Interviewer: The starting design is an antibody Fv: VH: EVQLVESGGGLVKPGGSLKLSCTASGFTVGEVPLSWVRQTPEKRLEWVAFIQIHGGRTYYPDTVKGRFTISRDNAENTLYLQMSSLKSEDTAIYYCARLRSTEEGYWGLGTTLTVSS VL: DIQMTQSPSSLSASLGGRVTITCKASQDIRDNLAWYQHKPGKGPRLLIHYTDELQPGIPSRFSGSGSGRDYSFSISNLEPEDVATYYCLQYYSRFSFGAGTKLELK

Its target is a DUF4332 domain-containing protein from Bacteroidota: MTGKTTIQEVLLFPQMKPENVQKKDSAERYTEIGVPTEWVEPLQKLGYDMVDKLKGLNPNKLHQDLCGYNKKNKLGLANPTKEMVEQWCLDPWD

In silico complex, binder last:
């Protein structure tokens, strides 16, 4: 077996780098503020991988992005209401 | 059509209590975040209570915390403000409102509370 | 608490003219700023949210701008129905209103 290319293939394997590890909040952090479980991953994929990134966002734009994500990816989810999204963008008070 | 109608205002002596009501139509009270806001005789607007959709969590500024309680009754589609230990500084027109709304920011017409000896 | 300093407290302008109202926040509010119109005998009406986004049905002669701590609201081509008191509202952290600006026509 000419597995000698195996040594070169091992040397050519990309090393895992810190930037490949995504840091994200747990789903519970999102559901605590009223995000439905099925919307947690879409939010994170859109770049909101920490709940604090939702604070002070434009809720109209976020709602549009979520509805567009649902359609583009054929998720078949019920879209959140604009009022739900507005609540997610509020500062957690305390 | 969306409509908010406040009621229950009146004249109360200092230290008294009063409960305001806000009946909603055109939407379900439990599906939107709602506030009470007051307009003082000096024409300043002051937020005094907020209730979230999720979990019904409630929030108040320090000026009224412990004295005012916001609540809702989804079966009656009504928002409430229970006020106690009233002070002359609480004299105002009280509005229920959808403050920061992504569709329309609706306010009622207000109900007047006067706290006077 | 975030304090909002609104200027001027009152102003008078001519039909067809332009006015500008400002609000300054005590700290960065990241564009979380709304403008309300309040007429006697009516509830306040939301005109603009998130600094510059007009609500549906609001004429384009109303506009908002700003960032950070400094925000402006303008009405161009003034009409008689624009006579009202105008308030800014920050909603970045809790809720705080400006003191209001009473607009009258000359």
């Amino acid at each position: 077996m000419t597995g000698k290319t195996t040594i070169q293939e091992v040397l050519l394997f990309p090393q895992m780098k810190p930037e490949n590890v995504q840091k994200k909040d747990s789903a519970e952090r999102y559901t605590e503020i009223g995000v439905p479980t099925e919307w947690v991953e879409p939010l994170q994929k859109l770049g909101y991988d920490m709940v604090d990134k939702l604070k002070g966002l434009n809720p109209n734009k976020l709602h549009q992005d979520l509805c567009g994500y649902n359609k583009k990816n054929k998720l078949g989810l019920a879209n959140p209401t604009k009022e739900m999204v507005e609540q997610w963008c509020l500062d957690p008070w305390d | 059509e969306v409509q908010l109608v406040e009621s229950g205002g009146g004249l109360v002596k200092p230290g008294g209590s009063l409960k305001l009501s806000c009946t909603a139509s055109g939407f379900t009270v439990g599906e939107v975040p709602l506030s009470w806001v007051r307009q003082t005789p000096e024409k300043r607007l002051e937020w005094v209570a907020f209730i979230q959709i999720h979990g019904g969590r409630t929030y108040y500024p320090d000026t009224v915390k412990g004295r005012f309680t916001i609540s809702r009754d989804n079966a009656e589609n009504t928002l409430y403000l229970q006020m106690s230990s009233l002070k002359s500084e609480d004299t105002a027109i009280y509005y229920c409102a959808r403050l920061r709304s992504t569709e329309e920011g609706y306010w009622g017409l207000g109900t007047t509370l006067t706290v006077s000896s | 608490d975030i304090q909002m300093t609104q200027s001027p407290s009152s102003l008078s302008a001519s039909l067809g003219g332009r006015v500008t109202i400002t609000c300054k926040a005590s700290q960065d509010i990241r564009d979380n700023l709304a403008w309300y119109q309040h007429k006697p005998g009516k509830g306040p009406r939301l005109l603009i949210h998130y600094t510059d986004e007009l609500q549906p049905g609001i004429p384009s002669r109303f506009s908002g701008s700003g960032s950070g701590r400094d925000y402006s609201f303008s009405i161009s081509n003034l009409e008689p129905e624009d006579v009202a008191t105008y308030y800014c509202l920050q909603y970045y952290s809790r809720f705080s209103f400006g003191a209001g600006t009473k607009l009258e026509l000359k």

How does the antibody sit?

Designer: Binder residues carry HC or LC, for heavy or light chain, and unlabelled residues are the target's. Numbering is sequential along each chain. The HC loops cover the helical residues E83, E86 and Q87, the LC meets the loop from K55 to N58, and aromatic rings from both chains touch W93. All structures and binding effects here are computed, not measured, and may be mistaken.

Interviewer: LC N32, in CDR-L1, rests against G56 and hydrogen-bonds to its backbone. Would LC N32T hurt binding?

Designer: Yes, it's predicted to hurt badly, and no reliable pose emerges. Threonine's shorter, branched side chain probably cannot reach that backbone.

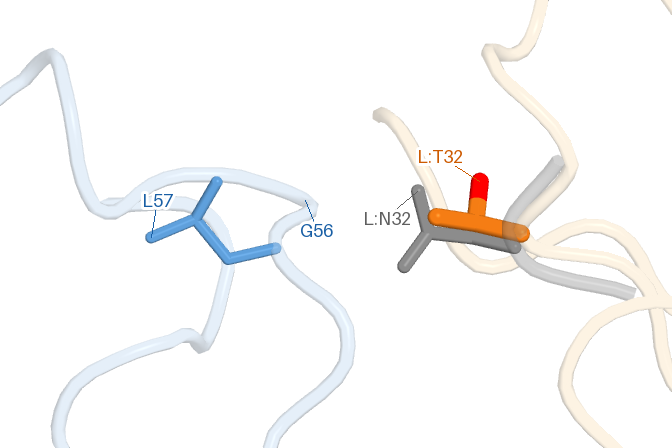
LC N32T near G56 and L57, with the old side chain gray, the new one orange and target residues blue. Dashes in these pictures mark polar contacts in a single prediction; the text goes by what most predictions agree on, which may be fewer bonds.

Interviewer: HC Q52, in CDR-H2, lies against Q87. Does HC Q52T do anything to binding at all?

Designer: Yes, it strengthens predicted binding, so this mutant becomes the current lead. Threonine still touches Q87, and HC I53 gains M84, perhaps because a smaller neighbour lets the loop settle closer.

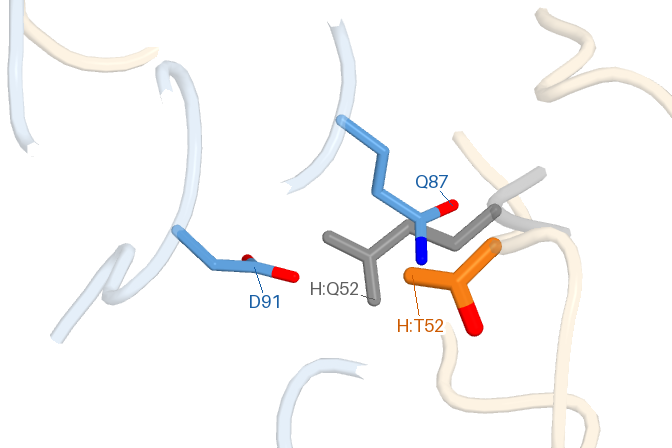
HC Q52T near Q87 and D91.

Interviewer: In that loop, HC F50 touches W93 and HC T52 touches Q87. Would you expect HC F50L with HC T52S to help?

Designer: No, together they should hinder engagement severely. The binder has no dependable placement. Trimming both side chains may remove too much packing, though neither edit can be blamed alone.

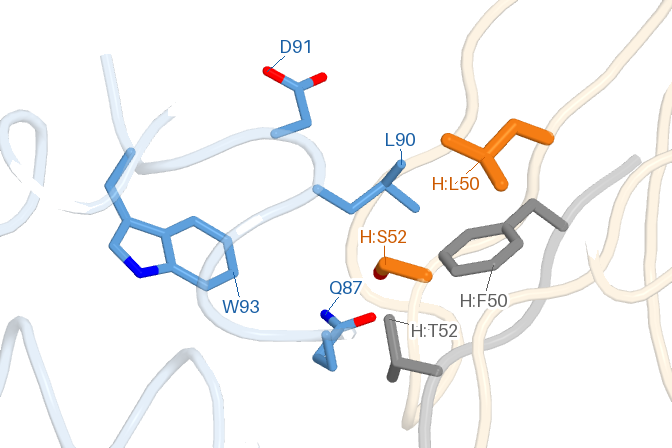
HC F50L and HC T52S near Q87, L90, D91 and W93.

Interviewer: LC R94, in CDR-L3, contacts W93 and forms a salt bridge with the target's D94. What consequence does LC R94G have?

Designer: Predicted binding becomes weaker. Glycine only grazes D91 and W93, and losing both the charge pair and the packing likely explains the drop.

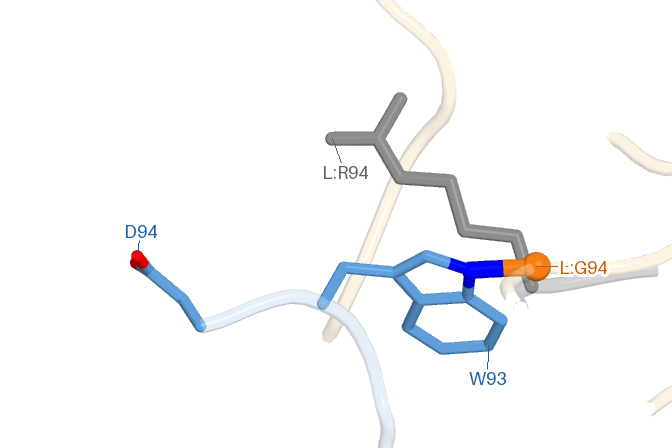
LC R94G near the target's W93 and D94.

Interviewer: Would LC N32H, replacing the asparagine bonded to G56, hurt how the binder sticks?

Designer: Yes, it's predicted to hurt greatly, leaving no trustworthy pose. Histidine can hydrogen-bond, but its ring may not fit so close to the backbone.

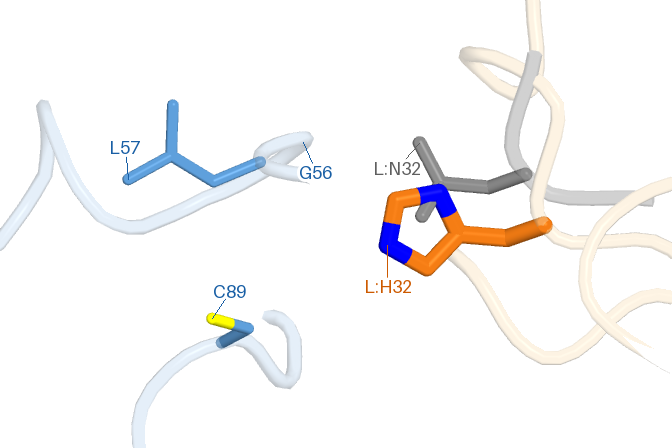
LC N32H near G56, L57 and C89.

Interviewer: HC P33, in CDR-H1, skims E83 and Q87. HC H54, in CDR-H2, bonds to T31's backbone and touches E32, I33 and G34. Does pairing HC P33N with HC H54F do anything?

Designer: Yes, it strengthens modelled binding, and both edits join the current lead. Asparagine hydrogen-bonds to E86 and E83's backbone, while phenylalanine covers I33 and G34 and makes a backbone hydrogen bond with Q87. HC I53 loses some packing. The new bonds, the less polar ring or both could explain the gain.

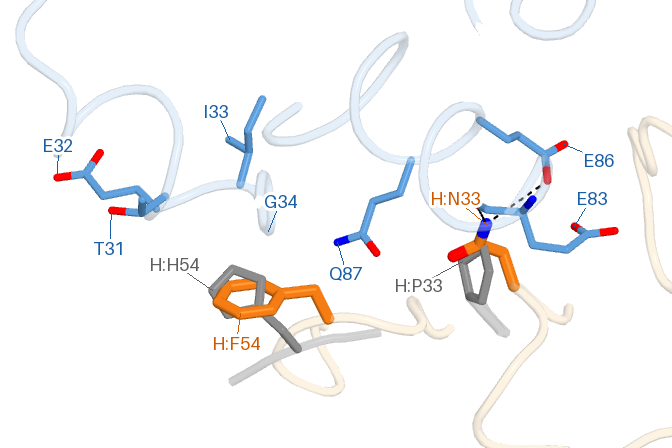
HC P33N and HC H54F near T31 through G34, E83, E86 and Q87.

Interviewer: HC F50 now contacts both L90 and W93. Would you expect HC F50I to help?

Designer: No, it should hinder engagement. Isoleucine keeps W93 but misses L90, and HC N33 loses its hydrogen bonds. The broad ring may help position the neighbouring loop.

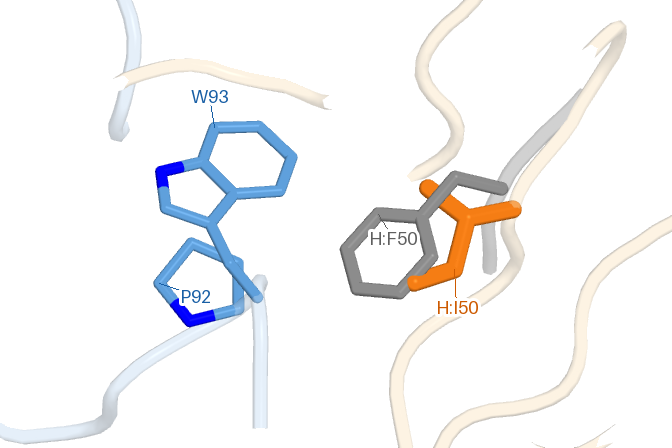
HC F50I near P92 and W93, with the old binder laid onto the new pose.

Interviewer: What consequence does LC R94I have, given the arginine's contacts with W93 and D94?

Designer: Binding is expected to weaken. Isoleucine touches P92 instead, and HC Y59 loses D94. Hydrophobic bulk apparently cannot replace the reach and charge that glycine also lacks.

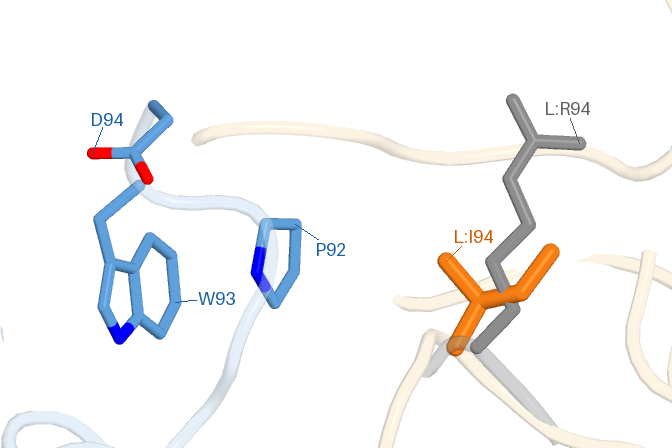
LC R94I near the target's P92, W93 and D94.

Interviewer: HC I53, in CDR-H2, leans on E83 and has a backbone hydrogen bond with Q87. Would HC I53S hurt?

Designer: Yes, it's predicted to hurt. Serine hydrogen-bonds to Q87 but gives up the E83 packing, and HC N33 and HC T52 lose hydrogen bonds. Isoleucine's bulk probably steadies this network.

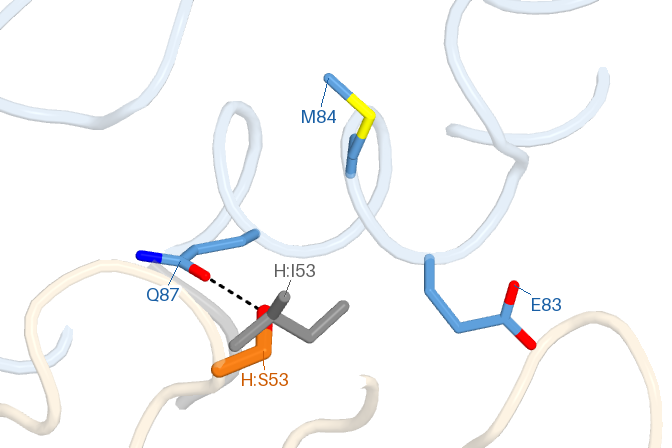
HC I53S near E83, M84 and Q87.

Interviewer: HC G55, also in CDR-H2, has no consistent target contact. Does HC G55R do anything at all?

Designer: Yes, it should strengthen binding, and this mutant becomes the current lead. Both the new arginine and HC R57 form salt bridges with E32, suggesting that positive charge suits this acidic spot, although HC N33 and HC T52 each give up hydrogen bonding to E86 and Q87, respectively.

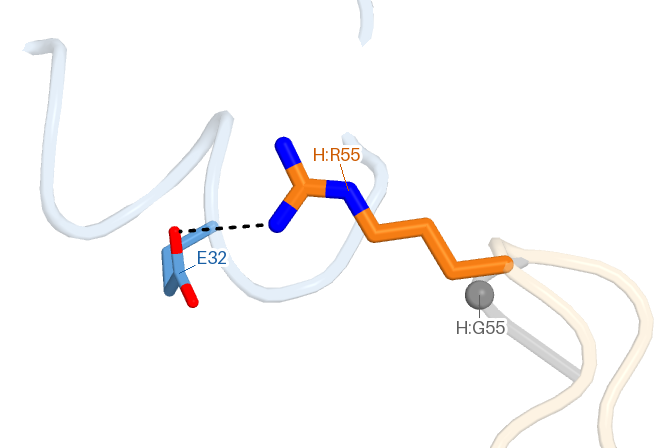
HC G55R near E32.

Interviewer: HC F54 lies across E32, I33 and G34, with its backbone bond to Q87. Would you expect HC F54L to help?

Designer: No, it should hinder engagement sharply. Leucine touches I33, G34 and Q87, but both it and HC I53 lose their backbone bonds with Q87. A flat ring may hold the loop in register.

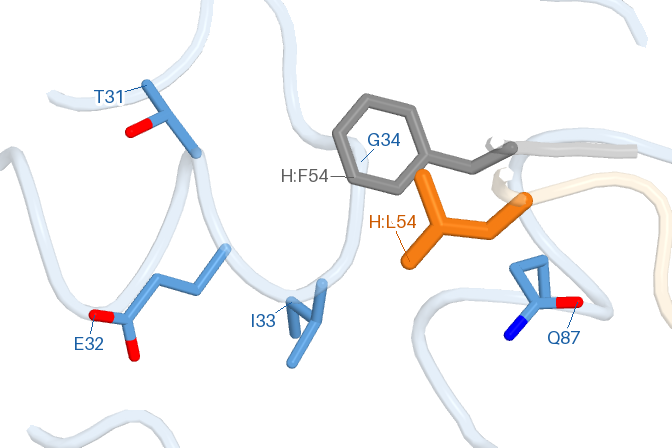
HC F54L near T31 through G34 and Q87.

Interviewer: HC R98, in CDR-H3, forms a salt bridge with E83. What consequence does HC R98H have?

Designer: Essentially none; predicted binding is about the same, so arginine stays. Histidine hydrogen-bonds to E83, which may compensate for the lost bridge.

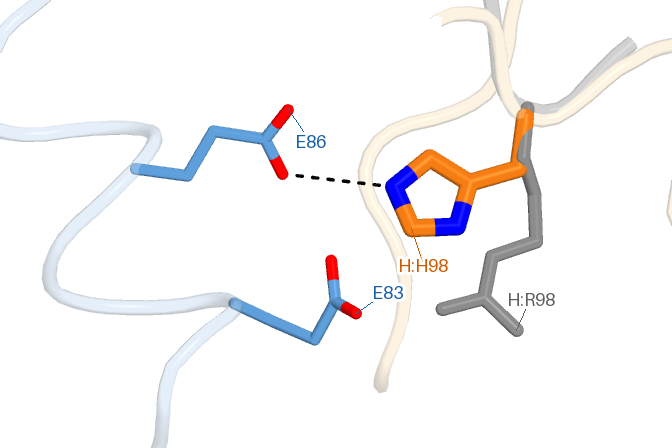
HC R98H near E83 and E86.

Interviewer: LC F95, in CDR-L3, sits against W93. Would LC F95R hurt?

Designer: Yes, it's predicted to hurt. Arginine merely brushes L90, while HC W47, HC F50 and LC R94 all lose W93. The charge likely disrupts the hydrophobic cradle around that tryptophan.

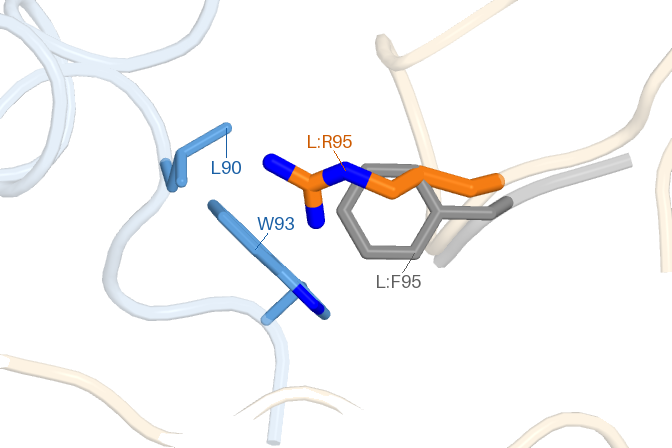
LC F95R near L90 and W93.

Interviewer: HC S101, in CDR-H3, has only glancing contact with E83 and E86. Does HC S101N do anything?

Designer: Not really, it's predicted to be neutral, and serine stays. Asparagine is just as marginal there, probably leaving little to gain or lose.

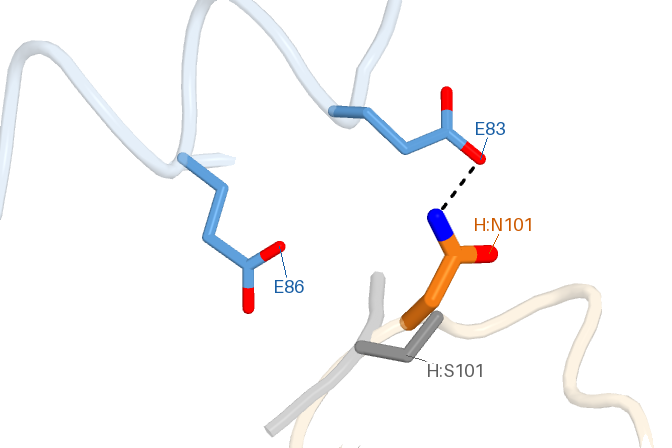
HC S101N near E83 and E86.

Interviewer: LC N32 still holds G56's backbone. Would you expect LC N32E to help?

Designer: No, it should hinder engagement greatly, and no convincing pose appears. Glutamate is longer and cannot donate a side-chain hydrogen bond. Taken with threonine and histidine, this suggests the site needs asparagine's particular size and bonding geometry.

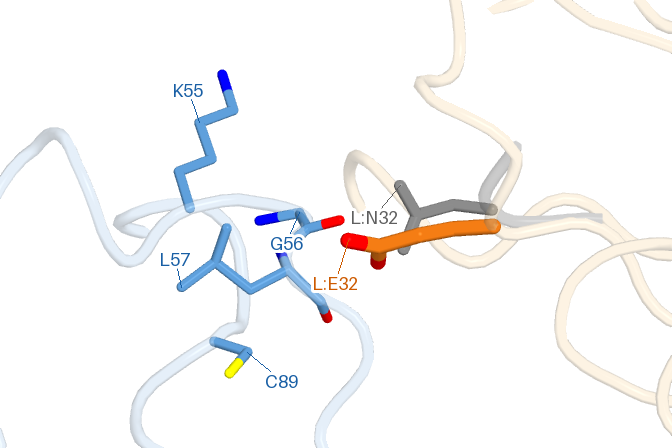
LC N32E near K55, G56, L57 and C89, with the mutant laid onto the earlier design's pose.

Interviewer: HC R100, in CDR-H3, touches P59 and forms a salt bridge with E86. What consequence does HC R100P have?

Designer: Predicted binding becomes stronger, making this the current lead. Proline rests on L90, while HC T102 leaves K82 and gains a hydrogen bond to N60 and a backbone bond with E86. Proline may fix the loop in a shape worth more than the salt bridge.

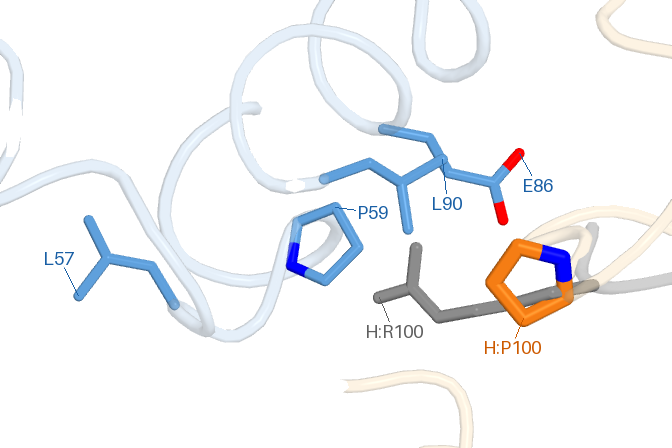
HC R100P near L57, P59, E86 and L90.

Interviewer: Which design comes out best overall?

Designer: The one carrying HC P33N, HC Q52T, HC H54F, HC G55R and HC R100P. It is predicted to bind far better than the start, with a confidently modelled interface.

Its sequence is: VH: EVQLVESGGGLVKPGGSLKLSCTASGFTVGEVNLSWVRQTPEKRLEWVAFITIFRGRTYYPDTVKGRFTISRDNAENTLYLQMSSLKSEDTAIYYCARLPSTEEGYWGLGTTLTVSS VL: DIQMTQSPSSLSASLGGRVTITCKASQDIRDNLAWYQHKPGKGPRLLIHYTDELQPGIPSRFSGSGSGRDYSFSISNLEPEDVATYYCLQYYSRFSFGAGTKLELK

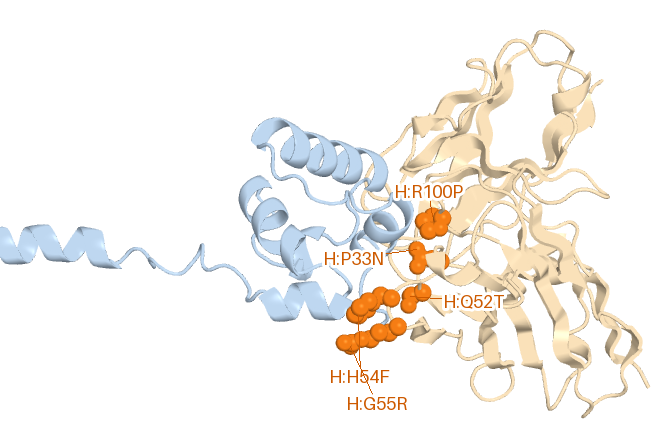
The whole final complex, target pale blue and binder pale orange, with side chains that differ from the start as orange spheres.

Interviewer: What does this target want from a binder?

Designer: The predictions favor asparagine at LC 32 against G56's backbone, phenylalanines at HC 50 and LC 95 around W93, and arginine beside them at LC 94. Along the E83 to Q87 helix, they favor compact threonine at HC 52 and hydrophobic isoleucine at HC 53, with proline at HC 100 next to L90. Near E32 through G34, they favor phenylalanine at HC 54 and positive charge at HC 55. Asparagine at HC 33 fits, though its own contribution is not isolated.

HC 98 and HC 101 tolerate the polar replacements tried. The predictions argue against replacing LC N32 or LC R94, shrinking HC I53 to serine, or trading those interface phenylalanines for aliphatic or charged side chains.